Antibody variants against a DUF2442 domain-containing protein

The target is a DUF2442 domain-containing protein from Sphingomonadaceae: MIKLSHCKPVGDLRLSLSFSDGTTGIWDAADLLGSKDTPLTIPLRDPEAFARAFIDNGALAWPNGLELAPWTLHAEMKSAGLLKGQAA

The starting antibody Fv, with heavy (HC) and light (LC) chains each numbered sequentially: VH: EVQLVESGGGLVKPGGSLRLSCAASGFDVEYVYMHWVRQTPEKRLEWVATISGIDGDTYFPDSVKGRFTISRDNAKNSLYLQMNSLRAEDTAVYYCARDAFPFFKNPFLVPDVWGQGTTVTVSS VL: DIVMTQTPLSLSVTPGQPASISCKSSQRLPPRGGIILLNWYLQKPGQSPQLLIYYASYRDSGVPDRFSGSGSGTDFTLKISRVEAEDVGVYYCMQSANLPLTFGGGTKVEIK

A model of the two together, with the target as the first chain:
């Protein structure tokens, strides 16, 4: 299963993500965070709260308890042509 | 625009088999939880099957476990329900549904978009 | 299995009047990260079910603000502040806190 190896805030609601297969890309969370309202996504519409993202056992996580599946993020970014580098 | 279209329903005798199809557009079935829910002639809604996103885990209620299987074909962007050993109580309109939250690691399942349904009648 | 019990079984409402539908679960539906896994659907005549309310109190996109959901624990309510002709149909609650996913028996709303 694909996992995250690195994440770094790059402004607004965007993260630079590096995956276990050696690919990297910029993920823009605006659409996901702006879709349906939930107690877990609403607070993260504030860029300061969003920037506190970290990696928890290879998953993308925030202090408020939201966790996103790294294999789903990878697959979506790959489908959108947003990943660079060569998959190992 | 998200759209789901079921097909493959029909009349079948008890003990028979049917395979239902659900063609999806506007999203990729690979990345999301997908559900089958049926509506009996009495208008009761009953959950029938769930398949998780990429990891492909499957879940069923005891009433159909061992008789039904759920699968998908990512290349055709389609979901399937294989129904075996059909019984009269399996008579229903079968809906496929997408889950609203494809990226959440912890499943807070909410079927949000439903197809129009396909009718299965199990009768001798 | 969690049994979902809806009351009343049917409602006949004068247009413009409020309506209230109760859904009771046989087990407590505890919050998980502030999320209560209780949803409401409307099935209009001849249509498939459509999501109205998710997580007990959140309106889905395009749902009029005359619909509201509330409740916690075992007791949940859907309210329509002023019933309109387009609100006719069968309303279902559904829990996704535990497998198997289970629905209430439905509440038919009609105009008198």
């Amino acid at each position: 299963m694909i996992k995250l190896s690195h994440c770094k805030p790059v402004g607004d609601l965007r993260l630079s993500l590096s995956f276990s297969d050696g690919t990297t890309g910029i993920w823009d969370a605006a659409d996901l965070l702006g879709s349906k309202d939930t107690p877990l996504t609403i607070p993260l519409r504030d860029p300061e709260a969003f920037a506190r993202a970290f990696i928890d056992n290879g998953a993308l996580a925030w202090p408020n308890g939201l966790e996103l599946a790294p294999w789903t993020l990878h697959a979506e970014m790959k489908s959108a042509g947003l990943l660079k580098g060569q998959a190992a | 625009e998200v759209q789901l279209v079921e097909s493959g329903g029909g009349l079948v005798k008890p003990g028979g088999s049917l395979r239902l199809s659900c063609a999806a557009s506007g999203f990729d079935v690979e990345y999301v939880y997908m559900h089958w829910v049926r509506q009996t002639p009495e208008k009761r809604l009953e959950w029938v099957a769930t398949i998780s996103g990429i990891d492909g885990d499957t879940y069923f209620p005891d009433s159909v476990k061992g008789r039904f299987t759920i699968s998908r074909d990512n290349a055709k962007n389609s979901l399937y329900l294989q129904m075996n050993s059909l019984r009269a109580e399996d008579t229903a309109v079968y809906y496929c549904a997408r889950d609203a939250f494809p990226f959440f690691k912890n499943p807070f399942l909410v079927p949000d978009v439903w197809g129009q349904g396909t009718t299965v009648t199990v009768s001798s | 299995d969690i049994v979902m019990t809806q009351t009343p079984l049917s409602l006949s409402v004068t247009p413009g009047q409020p309506a209230s539908i109760s859904c009771k679960s046989s087990q407590r539906l505890p919050p998980r990260g502030g999320i209560i896994l209780l949803n409401w659907y409307l099935q209009k005549p001849g249509q498939s079910p459509q999501l109205l309310i998710y997580y007990a109190s959140y309106r889905d996109s395009g749902v009029p603000d005359r619909f509201s959901g509330s409740g916690s624990g075992t007791d949940f309510t859907l309210k329509i502040s002023r019933v309109e002709a387009e609100d006719v149909g069968v309303y279902y609650c559904m829990q996704s806190a535990n497998l198997p996913l289970t629905f209430g028996g439905g509440t038919k709303v009609e105009i008198k």

All structures and outcomes here are model predictions, untested in the laboratory.

What does HC K105->R do in CDR-H3? It is predicted to be neutral, and the starting design stays. Arginine keeps lysine's contacts with target A59, E67 and L68, losing the one with A69. The hydrogen bond to target E67 runs between backbones, which may explain why either long, basic side chain serves.

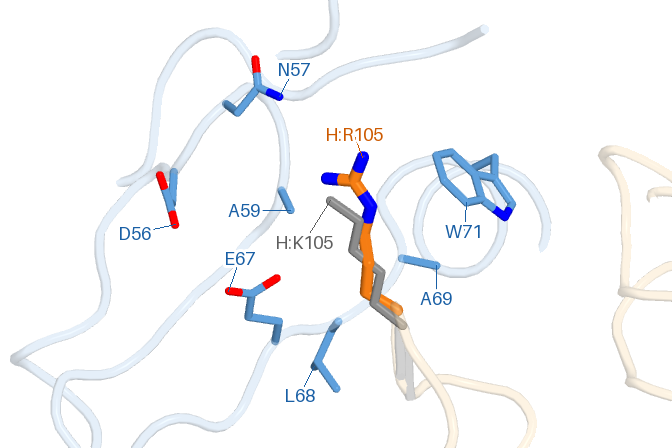
HC K105->R near target A59, E67, L68 and A69, with the old side chain in gray, the new one in orange and target residues in blue. Throughout, dashed lines are the polar contacts of just the one model drawn; a bond that most other predictions lack is treated as absent in the text.

How do HC Y31->R and HC F108->I fare together? The pair scores below the starting design and is dropped. In CDR-H1, arginine trades tyrosine's contact with target A75 for a salt bridge to E76 and a hydrogen bond to S79. In CDR-H3, isoleucine loses phenylalanine's hold on target L40. That lost hydrophobic contact may outweigh the new polar ones, but the two effects cannot be separated.

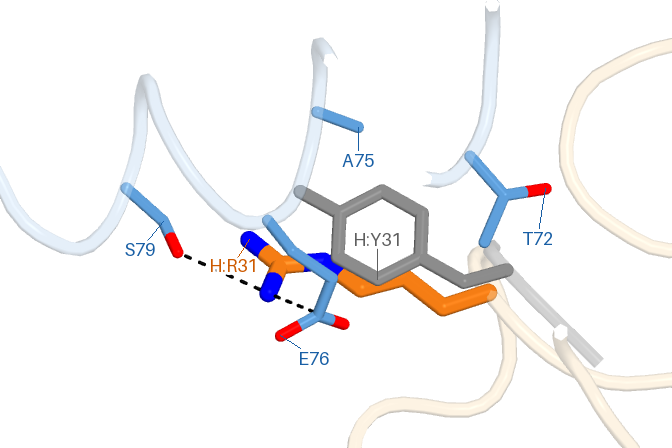
HC Y31->R beside target A75, E76 and S79.

What happens with LC G33->L in CDR-L1? It brings a large predicted gain, making this the best design so far. Glycine only grazes target P39 and L40, whereas leucine rests against L40 and G65. Nearby, HC N106 gains hydrogen bonds to the backbone of target G65 and E67, and HC K105 reaches target W71. The leucine plausibly fills an empty space and helps seat CDR-H3.

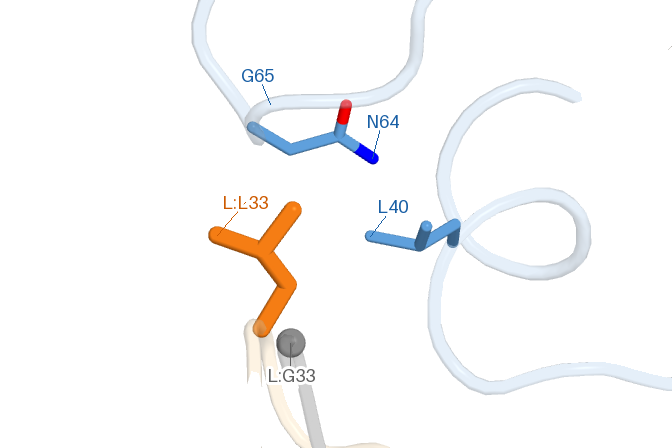
LC G33->L beside target L40, N64 and G65.

What about adding HC I54->R and HC N106->Q? The combination scores above the best design so far, and both mutations are carried forward. In CDR-H2, arginine keeps isoleucine's contact with target W71 and extends to M1. In CDR-H3, glutamine preserves the hydrogen bonds to the backbone of target G65 and E67 and also lies against E67. Extra reach may help at either site, though this design alone cannot say which.

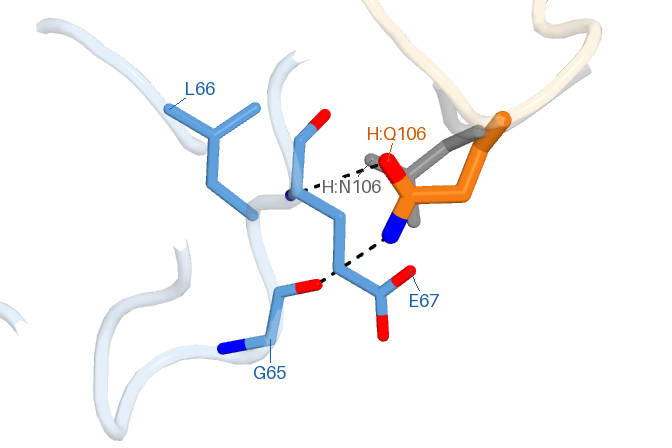
HC N106->Q alongside target G65, L66 and E67.

How does CDR-H3 respond to HC F103->L? The mutation is predicted to be beneficial and joins the best design so far. Like phenylalanine, leucine sits among target L32, T72, L73 and E76, with a backbone hydrogen bond to A69. Its neighbor HC F104 gains a contact with target T38, so the smaller hydrophobic side chain may let the loop settle more snugly.

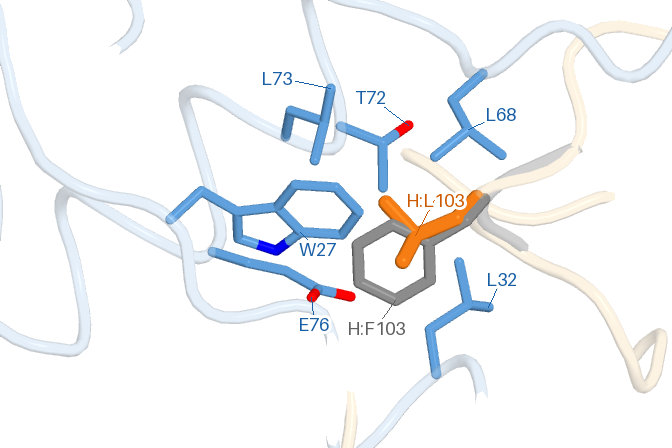
HC F103->L among target L32, T72, L73 and E76.

What is the effect of HC P102->N, one residue earlier? It is a predicted loss, so proline stays. Both residues merely brush target T72, and the contacts do not explain the result. Proline restricts backbone motion and may help hold CDR-H3 in shape.

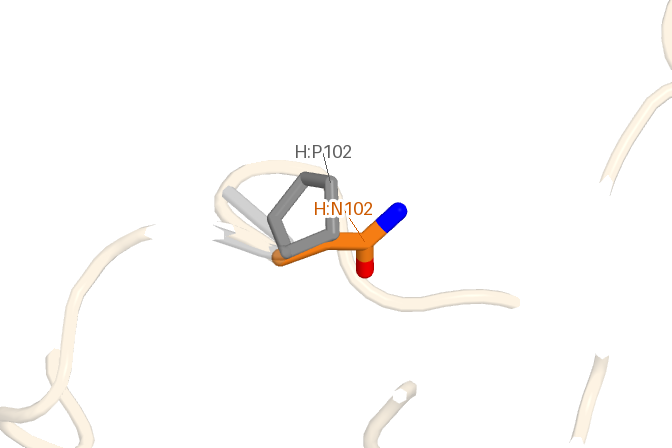
HC P102->N, with no target residue close enough to be drawn.

Where does the framework mutation LC Y54->V land? It scores far below the best design so far and is discarded. Tyrosine lies against target K36 and D37 and hydrogen-bonds to the D37 backbone, while the short valine has no hydroxyl and hardly reaches D37. New contacts appear elsewhere, but HC A100, HC F104 and LC L33 lose theirs with target K36, T38 and L40, respectively. The tyrosine seems to help position both chains against this target loop.

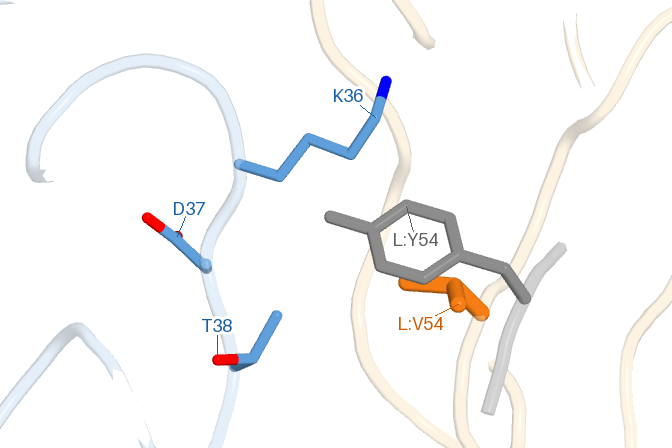
LC Y54->V beside target K36, D37 and T38.

What comes of pairing HC F101->Y with LC L33->I? The result is a large predicted loss, and neither is kept. In CDR-H3, tyrosine meets target K36 and T38 just as phenylalanine does. Isoleucine, which branches closer to the backbone than leucine, retains target L40 but loses G65, and HC R54 parts from target M1. Either mutation, or both, could be responsible.

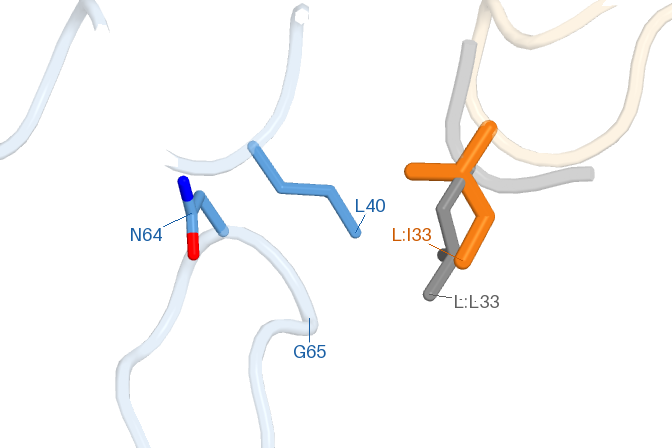
LC L33->I near target L40, N64 and G65.

And HC F101->Y on its own? It is predicted to be strongly deleterious, so phenylalanine remains. The ring still contacts target K36 and T38, although HC F104 loses T38. Perhaps the added hydroxyl crowds the site or is buried without a partner. This mutation suffices for a large predicted loss, which leaves the effect of LC L33->I unknown.

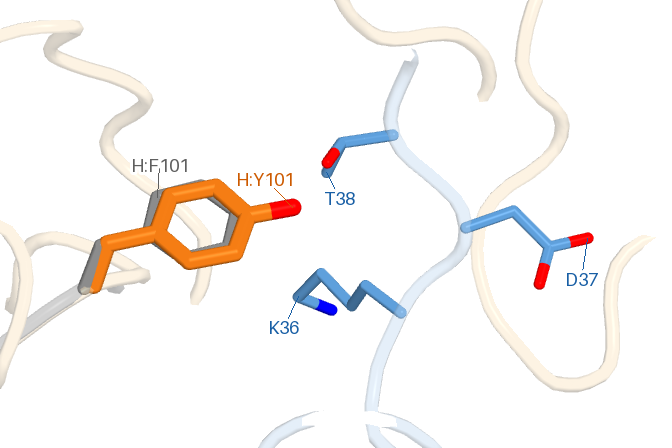
HC F101->Y next to target K36, D37 and T38.

How does HC Y31->T compare? It scores about level with the best design so far and is not adopted. In this background, tyrosine spans W71, T72 and A75 on a target helix, while threonine touches only T72. The ring's additional contacts appear to contribute little.

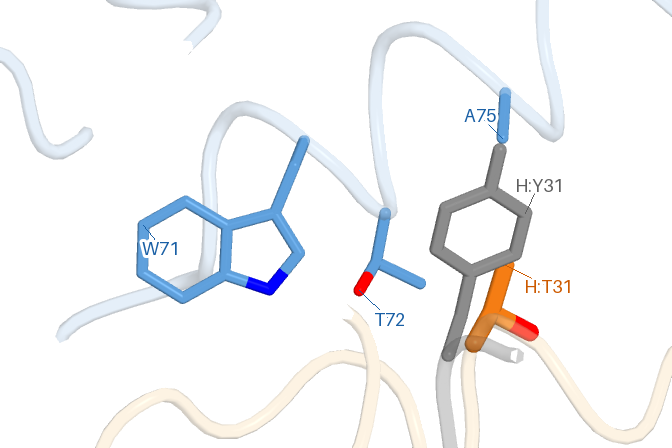
HC Y31->T facing target W71, T72 and A75.

What does LC Y58->K do in CDR-L2? It scores far below the best design so far, which keeps its tyrosine. The ring lies along target D37, T38 and P39, offering a flat surface that a flexible, charged lysine would struggle to reproduce. The mutant's placement on the target is too uncertain to describe new contacts, so that explanation is tentative.

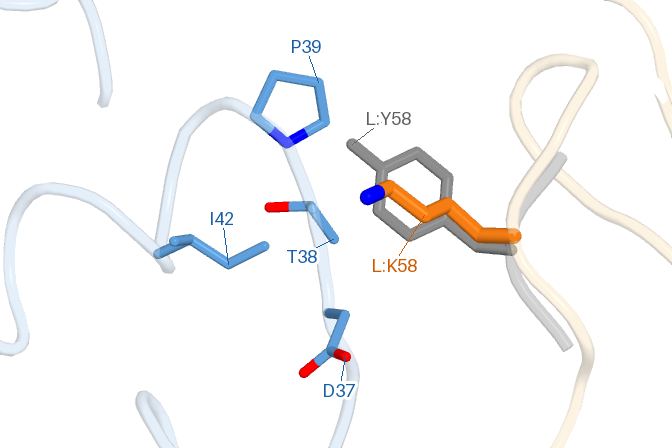
LC Y58->K with target D37, T38, P39 and I42.

What if HC Q106->N restores the earlier asparagine? The reversal is a predicted loss, and glutamine stays. Glutamine hydrogen-bonds to the backbone of target G65 and E67, but asparagine, one methylene shorter, now only skims E67. Asparagine does make those bonds in an earlier design, so the value of the extra length may depend on the surrounding residues. The separate contribution of HC R54 remains open.

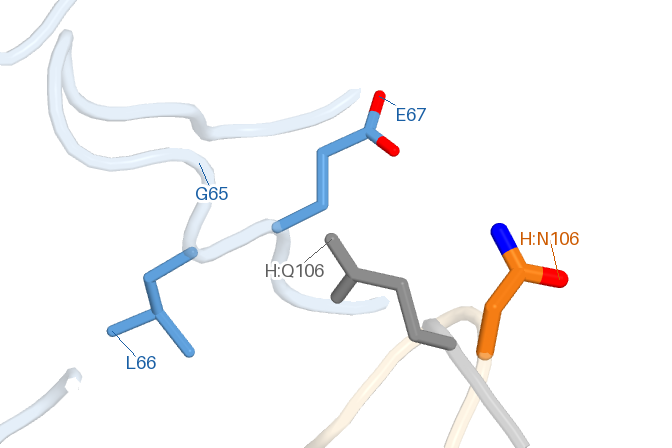
HC Q106->N alongside target G65, L66 and E67.

How does LC Y58->R turn out? A large predicted loss follows, and the mutation is set aside. Arginine keeps tyrosine's contact with target D37 but gives up T38 and P39. Taken with the lysine result, this suggests that covering the loop with a ring matters more than placing a positive charge near the acidic D37.

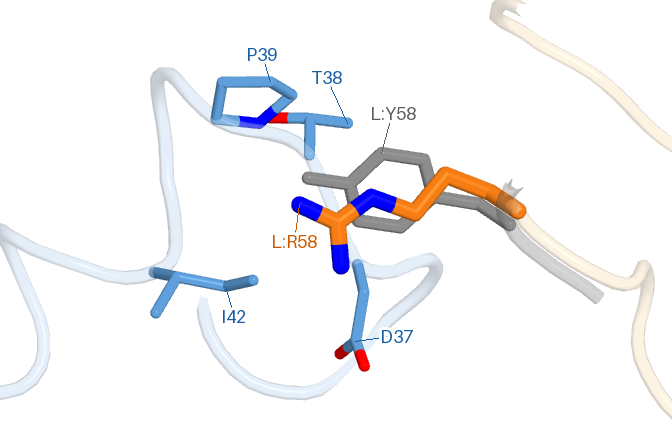
LC Y58->R with target D37, T38, P39 and I42.

What does HC F104->L do in CDR-H3? It is predicted to be strongly deleterious and is not kept. Phenylalanine nestles among target T38, T41, L66 and L68, whereas leucine makes only glancing contact with the stretch from L66 to A69. The same substitution is favored at HC position 103, but here the full ring seems necessary to bridge the target's strand and the region around T38.

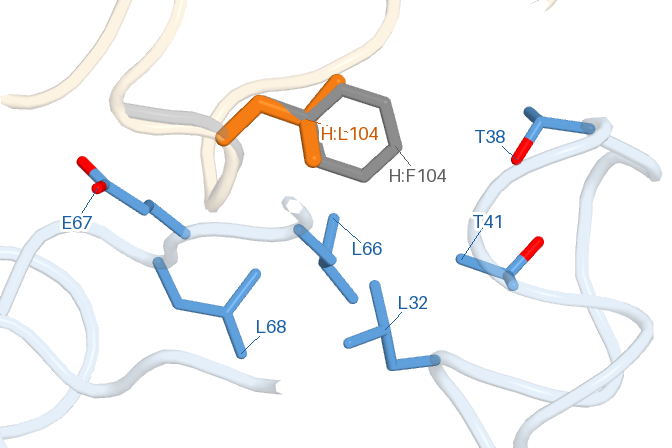
HC F104->L among target T38, T41, L66 and L68.

What about HC D55->T in CDR-H2? The change is predicted to be neutral, leaving the best design so far as it is. Aspartate and threonine both make only marginal contact with target M1, so the charge probably matters little at this edge of the interface.

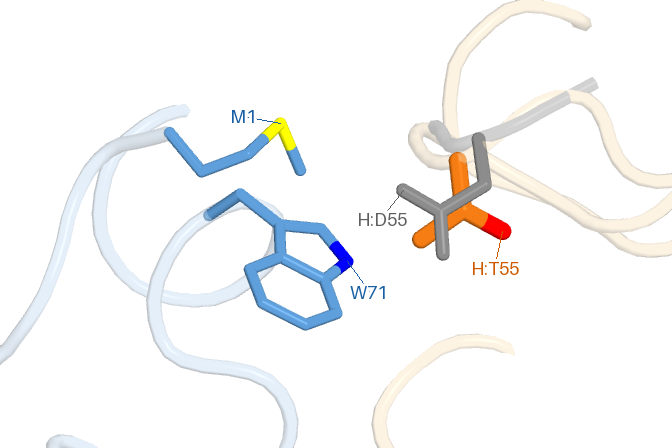
HC D55->T near target M1 and W71.

The best design overall carries LC G33->L, HC I54->R, HC N106->Q and HC F103->L. It scores far above the starting design, and its interface is predicted with confidence.

Its sequence is: VH: EVQLVESGGGLVKPGGSLRLSCAASGFDVEYVYMHWVRQTPEKRLEWVATISGRDGDTYFPDSVKGRFTISRDNAKNSLYLQMNSLRAEDTAVYYCARDAFPLFKQPFLVPDVWGQGTTVTVSS VL: DIVMTQTPLSLSVTPGQPASISCKSSQRLPPRLGIILLNWYLQKPGQSPQLLIYYASYRDSGVPDRFSGSGSGTDFTLKISRVEAEDVGVYYCMQSANLPLTFGGGTKVEIK

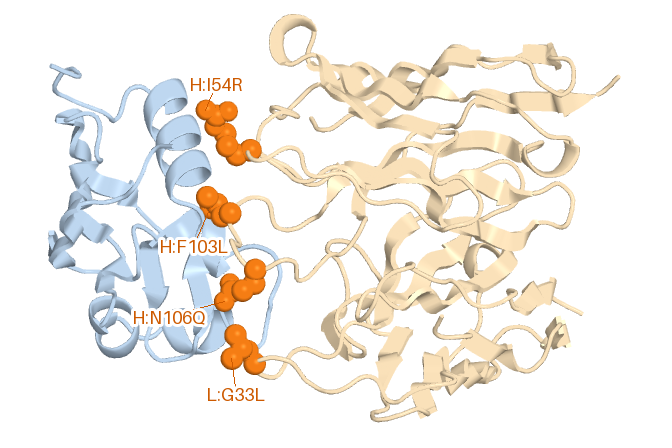
The whole final complex, with the target in pale blue, the binder in pale orange and side chains that differ from the start as orange spheres.

Against this target, the predictions favor a CDR-H3 with closely sized hydrophobic side chains: phenylalanine at HC 101 against target K36 and T38, leucine at HC 103 against target L32 and the helix bearing T72 and L73, and phenylalanine at HC 104 against target T41, L66 and L68. Backbone hydrogen bonds secure the target strand around E67, with lysine or arginine at HC 105 and glutamine at HC 106. Proline is preferred to asparagine at HC 102.

Along the target loop from K36 to L40, they favor tyrosines at LC 54 and LC 58 and a leucine at LC 33 that reaches both target L40 and G65. HC F108 and LC I35 also cover target L40, while LC D60 and HC D112 form salt bridges with target K36, though none of these is varied alone. Arginine at HC 54 is supported only as part of a pair, and HC 31 and HC 55 both tolerate threonine.

The changes to avoid, by these predictions, are a hydroxyl on HC F101, a smaller aliphatic residue in place of HC F104 or LC Y54, and a positive charge in place of LC Y58.